Client: The target is the Mth938-like domain-containing protein.

Target sequence: MIDSYSFGRIVIDGKTYTSDVIIYPDNVNDCWWRKSGHLLQNEDLTDVIQYNPEVLIVGTGDNGLMKVPNDTKQFLESKGIELISEETRKACDIYNKLKGRRKVVAAFHLTC

Starting binder sequence: GLSLEEQVIQEFEEILEQAEKDLEEDFEVVKNSEELVMIAFFVAVNQVEKAFRRAARRVPSRRARRRLRRLLRRAKRRFRRIRRRVLQ

Predicted complex (target, then binder):
Amino acid sequence: MIDSYSFGRIVIDGKTYTSDVIIYPDNVNDCWWRKSGHLLQNEDLTDVIQYNPEVLIVGTGDNGLMKVPNDTKQFLESKGIELISEETRKACDIYNKLKGRRKVVAAFHLTC
Amino acid sequence: GLSLEEQVIQEFEEILEQAEKDLEEDFEVVKNSEELVMIAFFVAVNQVEKAFRRAARRVPSRRARRRLRRLLRRAKRRFRRIRRRVLQ
Repeated sequence: MIDSYSFGRIVIDGKTYTSDVIIYPDNVNDCWWRKSGHLLQNEDLTDVIQYNPEVLIVGTGDNGLMKVPNDTKQFLESKGIELISEETRKACDIYNKLKGRRKVVAAFHLTC
Repeated sequence: GLSLEEQVIQEFEEILEQAEKDLEEDFEVVKNSEELVMIAFFVAVNQVEKAFRRAARRVPSRRARRRLRRLLRRAKRRFRRIRRRVLQ
């Protein structure tokens, strides 16, 4: 459960993170690195694809600066994964509503 | 070709270059807030420190680890220079 989010900081199940994260049902990857910090590419999602969630929730940053290009959207669709992409504040709320009801993974950019 | 250690070092250099570019883009968005500039700076430093630790585990050579550490220190100096320019 996401307890709070602000620019550059997220609290998940009582633990504070100050780096971009991928949230799986049973763990948090706090070492999520993208080849470009403001572009989400297929190669950044290899572990997510392997996990095979029903839904991937993407937080695009507090200011929405991280872009999700059409190629990435189409790739996820081809794997049967529903994409929900929103600015991170709203993405956090959606995550809290969907977790436990669906097989959800969340990938959050925390700054811009 | 490049040896394993040379590949790790080159990958780390590319990560540092991209991190600097990403930080400059963040600063253009938040330059009017000293607090947000400082938060973006610390997130970037944390990110490259994590990348350093991952790279250092892949190279057992003390010489290679010293080179990685030198690259990290140089990148942090560049991040501080960019931050100083934005906050002035």

Consultant: The structures and binding effects here are predictions, so experiments might show something different.

Client: In which direction do the binder replacements Asp22→Gln and Ala40→Ile push binding?

Consultant: Downward, by prediction. On the binder's first helix, Asp22 hydrogen-bonds to the backbone of target Gly37, whereas Gln22 only rests against that residue. On the second helix, Ile40 still meets target Phe7, but binder Val30 loses Phe7 and binder Val29 loses target Asn63. Either replacement could be responsible, and the starting design remains the incumbent.

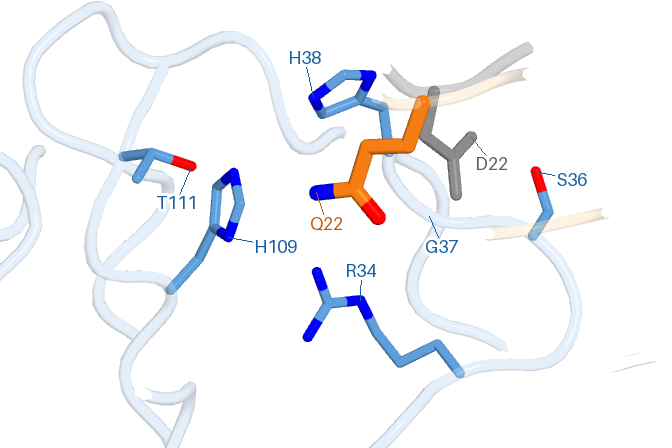
Asp22→Gln, with the old side chain gray, the new one orange, and target residues including Gly37 and His38 blue. In every panel, a dashed line is a polar contact in that particular model; the text goes by what most predictions agree on, which may be fewer bonds.

Client: After Glu25→Asp and Val29→Ile, how well does this binder bind?

Consultant: Probably about as well as before, the predictions say. The shorter Asp25 keeps the hydrogen bond to target His38. Ile29 stays against target Leu65 and Cys112 but leaves Asn63, while binder Asp26 gains a hydrogen bond to target Thr111. Both replacements conserve the side-chain chemistry, and the incumbent stays.

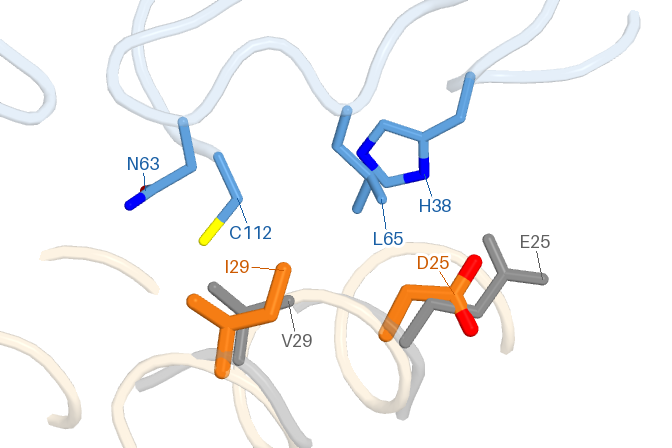
Glu25→Asp and Val29→Ile with target His38, Asn63, Leu65 and Cys112.

Client: Evaluate Gln18→Asn, Leu36→Tyr and Asn46→Gln: better binder, worse binder, or equivalent?

Consultant: Equivalent, as modelled, so none is kept. Position 18 trades contact with target Ser36 for a hydrogen bond to the backbone of neighbouring Lys35. Tyr36 lies against target Phe7 as leucine does, and position 46 remains peripheral. Target Trp33 gains binder Arg54 but loses binder Gln47, so the exchanges may cancel.

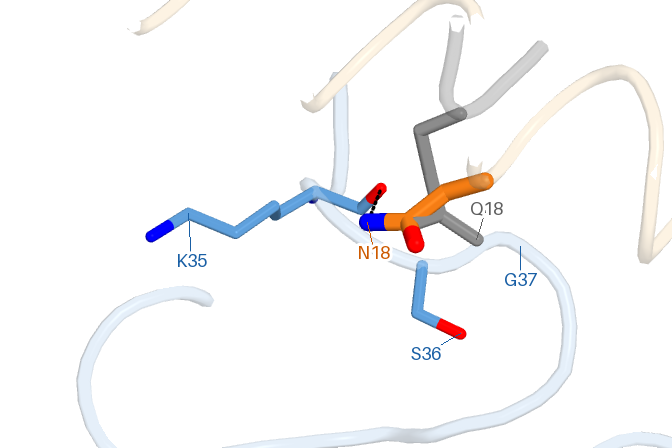
Gln18→Asn with target Lys35, Ser36 and Gly37.

Client: Which way do Ile15→Val, Gln18→Asp and Ile39→Val push binding?

Consultant: Downward, in the prediction. All three side chains shrink. Val15 only grazes target Trp33, where isoleucine sits snugly, and Asp18 largely withdraws from target Ser36. Val39 still reaches target Phe7. Thinner packing is a plausible cause, though this step cannot apportion the blame.

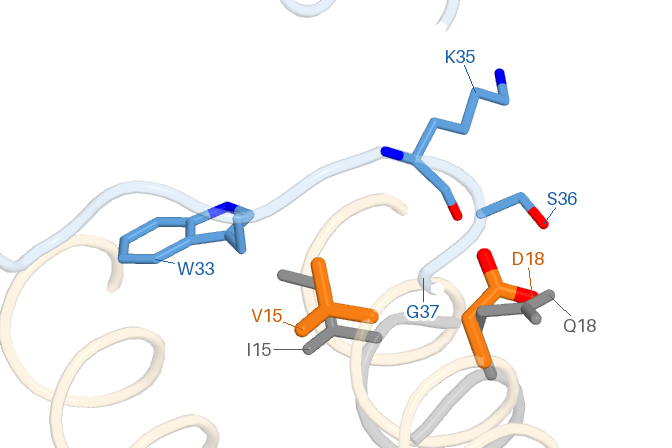
Ile15→Val and Gln18→Asp with target Trp33, Lys35 and Ser36.

Client: After Ala19→Pro and Lys50→Gln, how well does it bind?

Consultant: Less well than before, by prediction. Gln50 keeps a hydrogen bond to the backbone of target Asp30, but loses lysine's salt bridge to that residue and its hydrogen bond to target Ser19. Pro19 gives up a faint touch on target Trp33 and, lacking a backbone NH, may also disturb the first helix.

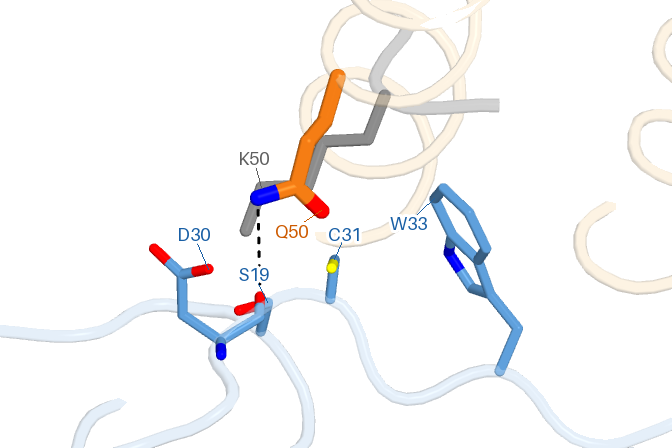
Lys50→Gln with target Ser19, Asp30, Cys31 and Trp33.

Client: Evaluate Asp22→Ala, Asp26→Tyr and Leu36→Lys: better, worse, or equivalent?

Consultant: A much worse binder, as computed. Ala22 cannot make aspartate's hydrogen bond to target Gly37. Tyr26 reaches that backbone instead and lies against target Leu65, His109 and Cys112, but forfeits the hydrogen bond to target His38. Lys36 retains contact with target Phe7. Added bulk seems a poor substitute for the original polar pairings.

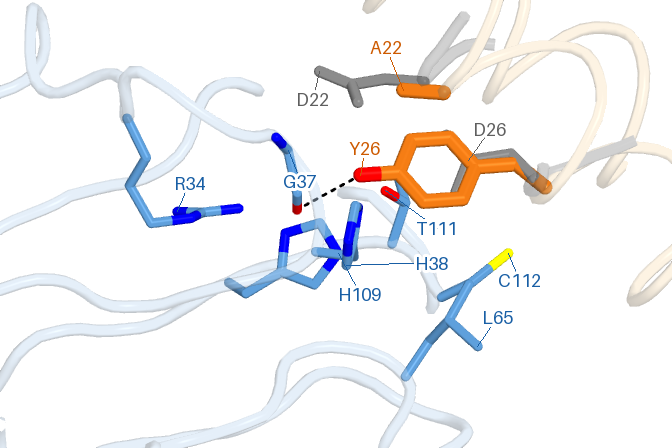
Asp22→Ala and Asp26→Tyr with target Gly37, His38, Leu65, His109 and Cys112.

Client: In which direction do Ile15→Glu, Val29→Ile and Arg54→Ile move binding?

Consultant: Sharply downward, the predictions say. Glu15 still meets target Trp33, but sets a charge where a hydrocarbon lay against the ring. Ile54 loses arginine's light contact with target Cys31 and Trp33, and binder Gln47 leaves Trp33 too. Ile29 loses target Leu65, but was tolerated in an earlier step, so the changes around the tryptophan are likelier causes.

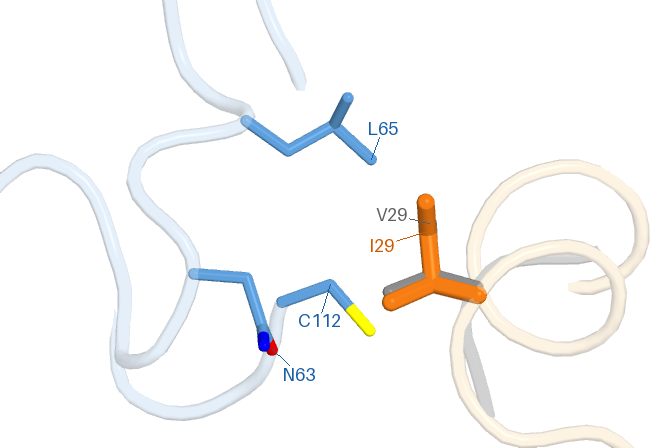
Val29→Ile with target Asn63, Leu65 and Cys112.

Client: How well does it bind after Ile15→Val, Asp22→Tyr and Glu25→Gln?

Consultant: Probably less well, as modelled. Val15 keeps target Trp33, and Gln25 still hydrogen-bonds to target His38. Tyr22 leans on target Trp33 and Gly37, with its hydrogen bond going to the backbone of Arg34 instead of Gly37. Binder Asp26 swaps its bond to target His38 for bonds to Thr111 and Cys112. These mixed changes offer no clear explanation.

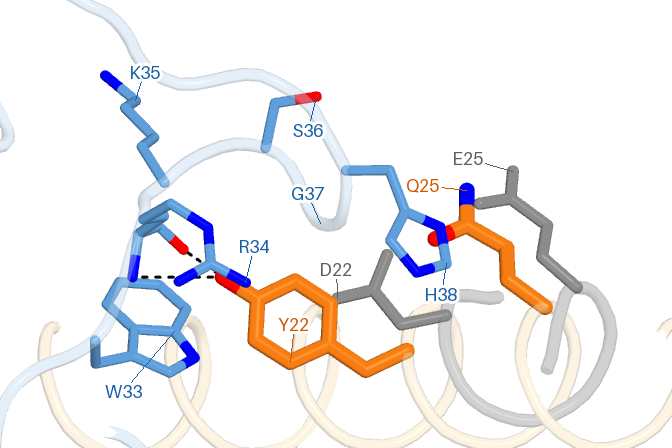
Asp22→Tyr and Glu25→Gln with target Trp33, Arg34, Gly37 and His38.

Client: Do Ile15→Leu and Ile39→Phe make a better, worse or equivalent binder?

Consultant: A far worse one, by prediction. Position 15 still touches target Trp33 and position 39 still touches target Phe7, so the contacts do not account for the drop. Shape may matter, since leucine branches differently from isoleucine and phenylalanine needs more room.

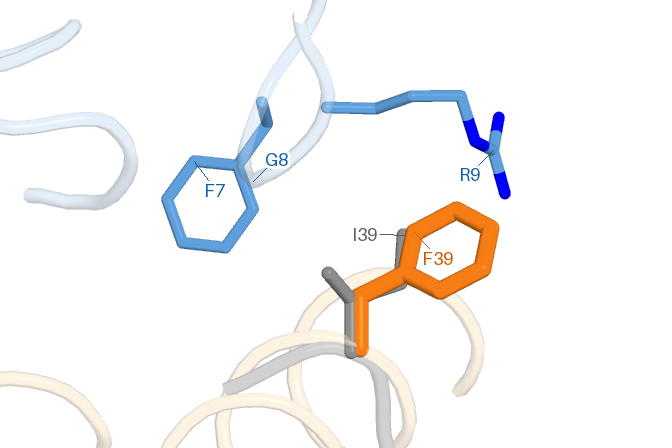
Ile39→Phe with target Phe7, Gly8 and Arg9.

Client: Where do Asp22→Glu and Ala40→Phe push binding?

Consultant: Steeply downward, as computed. The variant cannot be placed reliably on the target, so its contacts are unknown. In the incumbent, Asp22 bonds to target Gly37 and the small Ala40 sits against target Phe7. A ring at position 40 might crowd the interface, but that is conjecture.

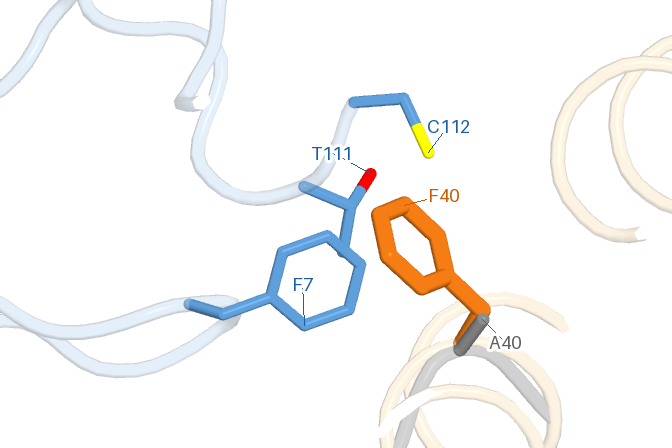
Ala40→Phe, laid onto the incumbent's pose, with target Phe7, Thr111 and Cys112.

Client: After Ile9→Val, Leu36→Lys and Glu49→Gln, how well does this binder bind?

Consultant: Better than before, by prediction, and all three pass into the new incumbent. The contacts do not show why. Positions 9 and 49 have no stable contact with the target before or after, Lys36 meets target Phe7 as leucine did, and binder Gln47 loses target Trp33. An indirect effect of charge or helix packing is possible.

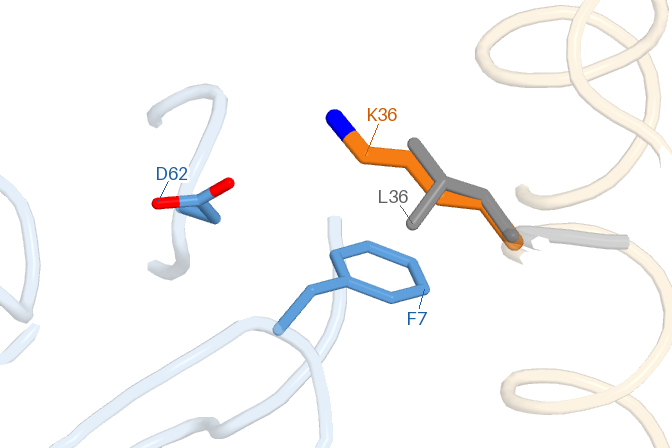
Leu36→Lys with target Phe7 and Asp62.

Client: Evaluate Asp26→Asn, Gln47→Asn and Lys50→Leu: better, worse, or equivalent?

Consultant: A worse binder, as modelled. Asn26 preserves the contacts with target His38 and Cys112. Asn47 leaves target Ser19 and Asp20 for Trp33, and Leu50 also turns to that ring, giving up lysine's hydrogen bonds and salt bridge at target Ser19 and Asp30. Binder Ala40 and Val43 lose their packing too. More contact with the tryptophan apparently does not compensate.

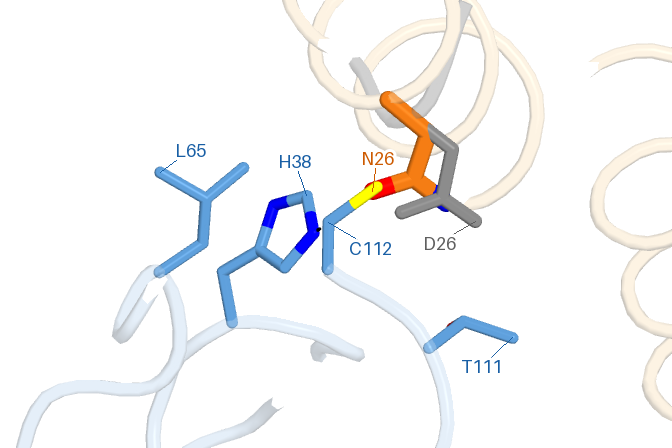
Asp26→Asn with target His38, Leu65, Thr111 and Cys112.

Client: In which direction do Asp26→Glu and Glu34→Pro push binding?

Consultant: Upward, the predictions say, and both join the incumbent. Asp26 bonds to target His38 and touches Cys112. Glutamate, one methylene longer, keeps these and adds hydrogen bonds to target His109, Thr111 and the Cys112 backbone. Binder Val30 also gains Cys112. The extra reach is an appealing explanation, although Pro34, off the interface early in the second helix, may contribute.

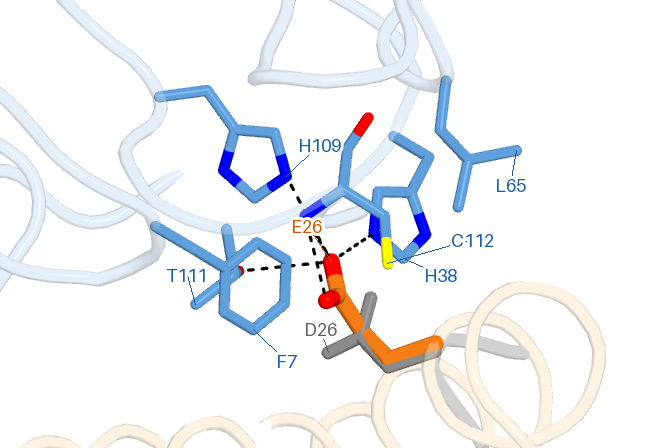
Asp26→Glu with target His38, His109, Thr111 and Cys112.

Client: After Ile15→Leu, Glu26→Gln and Val43→Pro, how well does it bind?

Consultant: Far less well, by prediction. Gln26 touches target His38 and Cys112 without any of glutamate's hydrogen bonds. Leu15 slips off target Trp33, and Pro43 loses target Gly8 and Thr111. Proline may also distort the second helix, where binder Lys50 loses its hydrogen bonds to the target.

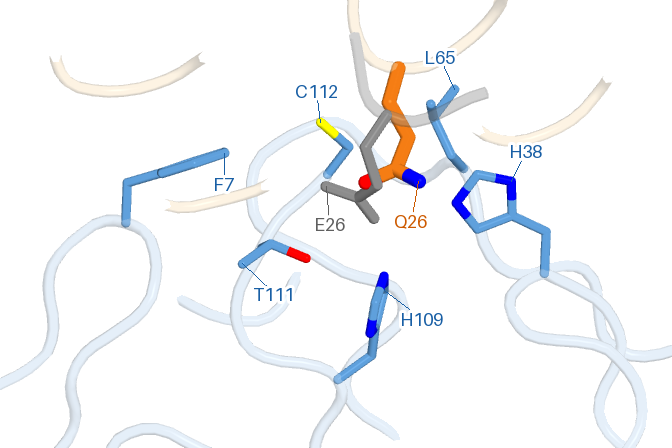
Glu26→Gln with target His38, His109, Thr111 and Cys112.

Client: Is the binder better, worse or equivalent with Glu26→Val, Lys36→Arg and Ile39→Val?

Consultant: Worse, as computed. The nonpolar Val26 loses the hydrogen-bond network and only touches target Cys112. Arg36 gains a salt bridge to target Asp62 but approaches the like charge of target Arg89. It and Val39 both stay on target Phe7. The lost network seems the likeliest cost.

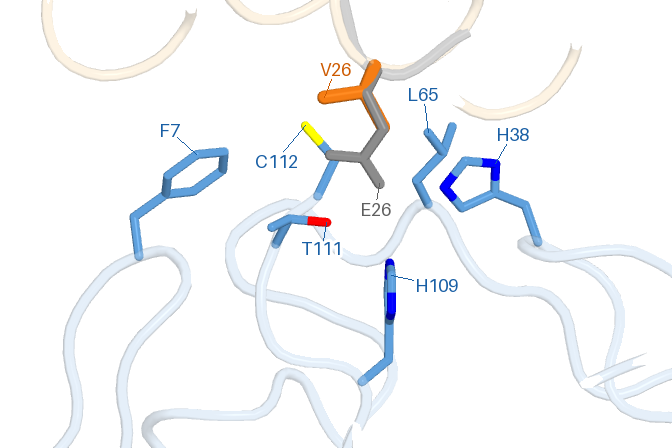
Glu26→Val with target His38, His109, Thr111 and Cys112.

Client: Which way do Glu26→Tyr, Val29→Ile and Gln47→Gly move binding?

Consultant: A long way downward, in the prediction. Tyr26 covers target His38, Leu65, His109 and Cys112 but makes no hydrogen bonds, again suggesting that bulk cannot replace polar pairing here. Ile29 keeps valine's partners. Gly47 gives up a slight touch on target Trp33 and may loosen its helix.

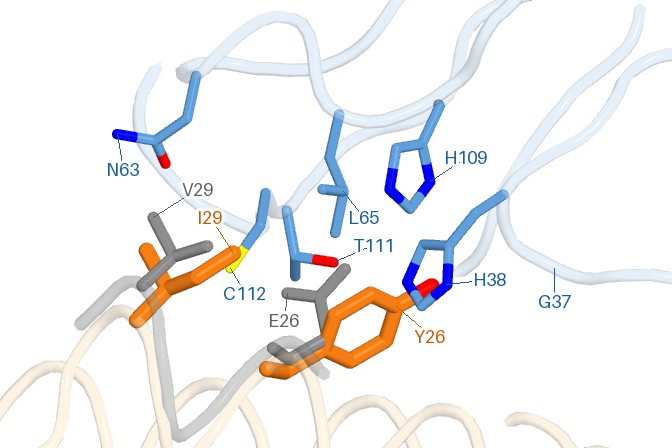
Glu26→Tyr and Val29→Ile with target His38, Asn63, Leu65, His109 and Cys112.

Client: How well does it bind after Asp22→Asn, Lys36→Leu and Ala51→Leu?

Consultant: Probably better than before, as modelled, and this becomes the incumbent. Asn22 keeps the hydrogen bond to the target Gly37 backbone, and the restored Leu36 stays on target Phe7. Leu51 reaches target Cys31 and Trp33, which alanine did not, and binder Gln18 and Ala19 also settle against Trp33. Fuller cover of that ring may outweigh the hydrogen bonds that binder Lys50 loses, though no replacement is tested alone.

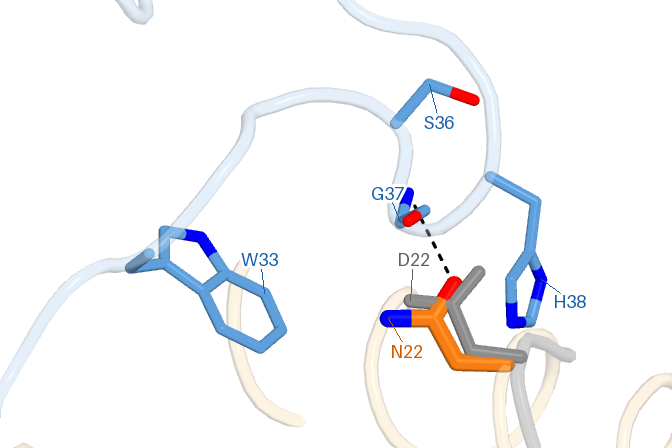
Asp22→Asn with target Trp33, Ser36, Gly37 and His38.

Client: Evaluate Glu26→His and Leu51→Arg: better binder, worse binder, or equivalent?

Consultant: A much worse binder, by prediction. His26 keeps most of glutamate's contacts but lacks its negative charge and its bond to target His109. Arg51 holds target Trp33, loses Cys31 and brings a charge to a nonpolar contact. Binder Asn46 loses its bond to the target Thr18 backbone, while binder Lys50 regains hydrogen bonds. Either replacement could drive the fall.

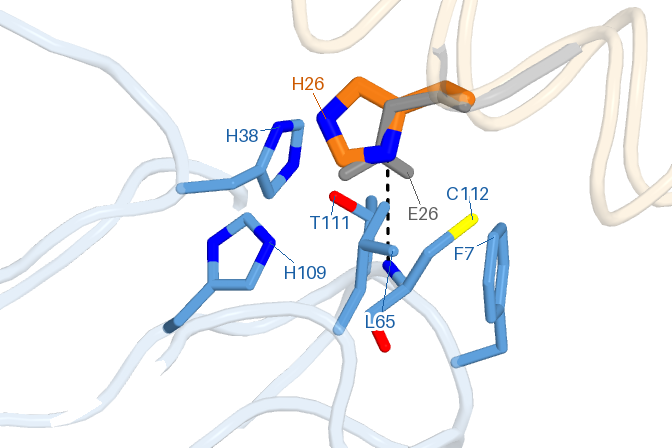
Glu26→His with target His38, His109, Thr111 and Cys112.

Client: Which design is best overall?

Consultant: The incumbent carrying Ile9→Val, Asp22→Asn, Asp26→Glu, Glu34→Pro, Glu49→Gln and Ala51→Leu, with position 36 back at leucine. It is predicted to bind far better than the start, and its interface is modelled with confidence.

Its sequence: GLSLEEQVVQEFEEILEQAEKNLEEEFEVVKNSPELVMIAFFVAVNQVQKLFRRAARRVPSRRARRRLRRLLRRAKRRFRRIRRRVLQ

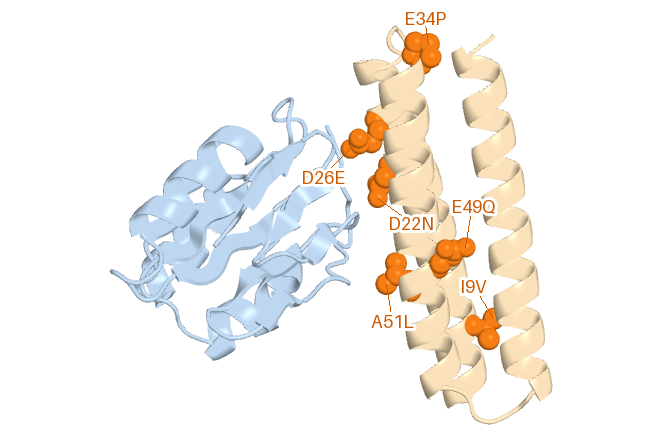
The whole final complex, with the target pale blue, the binder pale orange and side chains that differ from the start as orange spheres.

Client: What does this target want from a binder?

Consultant: The predictions favor a polar anchor and nonpolar cover for two aromatic rings, all on the target's loops. The anchor is binder Glu26, which appears to have the length and charge to engage target His38, His109, Thr111 and Cys112. Beside it, they favor a short hydrogen-bonding side chain, Asn or Asp, at binder position 22 for the target Gly37 backbone, and a partner for target His38 at position 25.

Target Trp33 is best covered by binder Ile15 and Leu51, helped by Gln18, Ala19 and Gln47. Target Phe7 takes binder Val30, Leu36, Ile39 and the small Ala40, with position 36 fairly permissive. Binder Val29 and Val43 add compact packing near the anchor, and binder Lys50 supplies a positive charge for target Asp30.

The predictions disfavor designs with aromatic, nonpolar or amide side chains at binder position 26, bulky rings at 22, 39 or 40, substitutes for Ile15 or Lys50, arginine at 51, or proline or glycine in mid-helix. Because those replacements all come in combinations, each warning is an inference.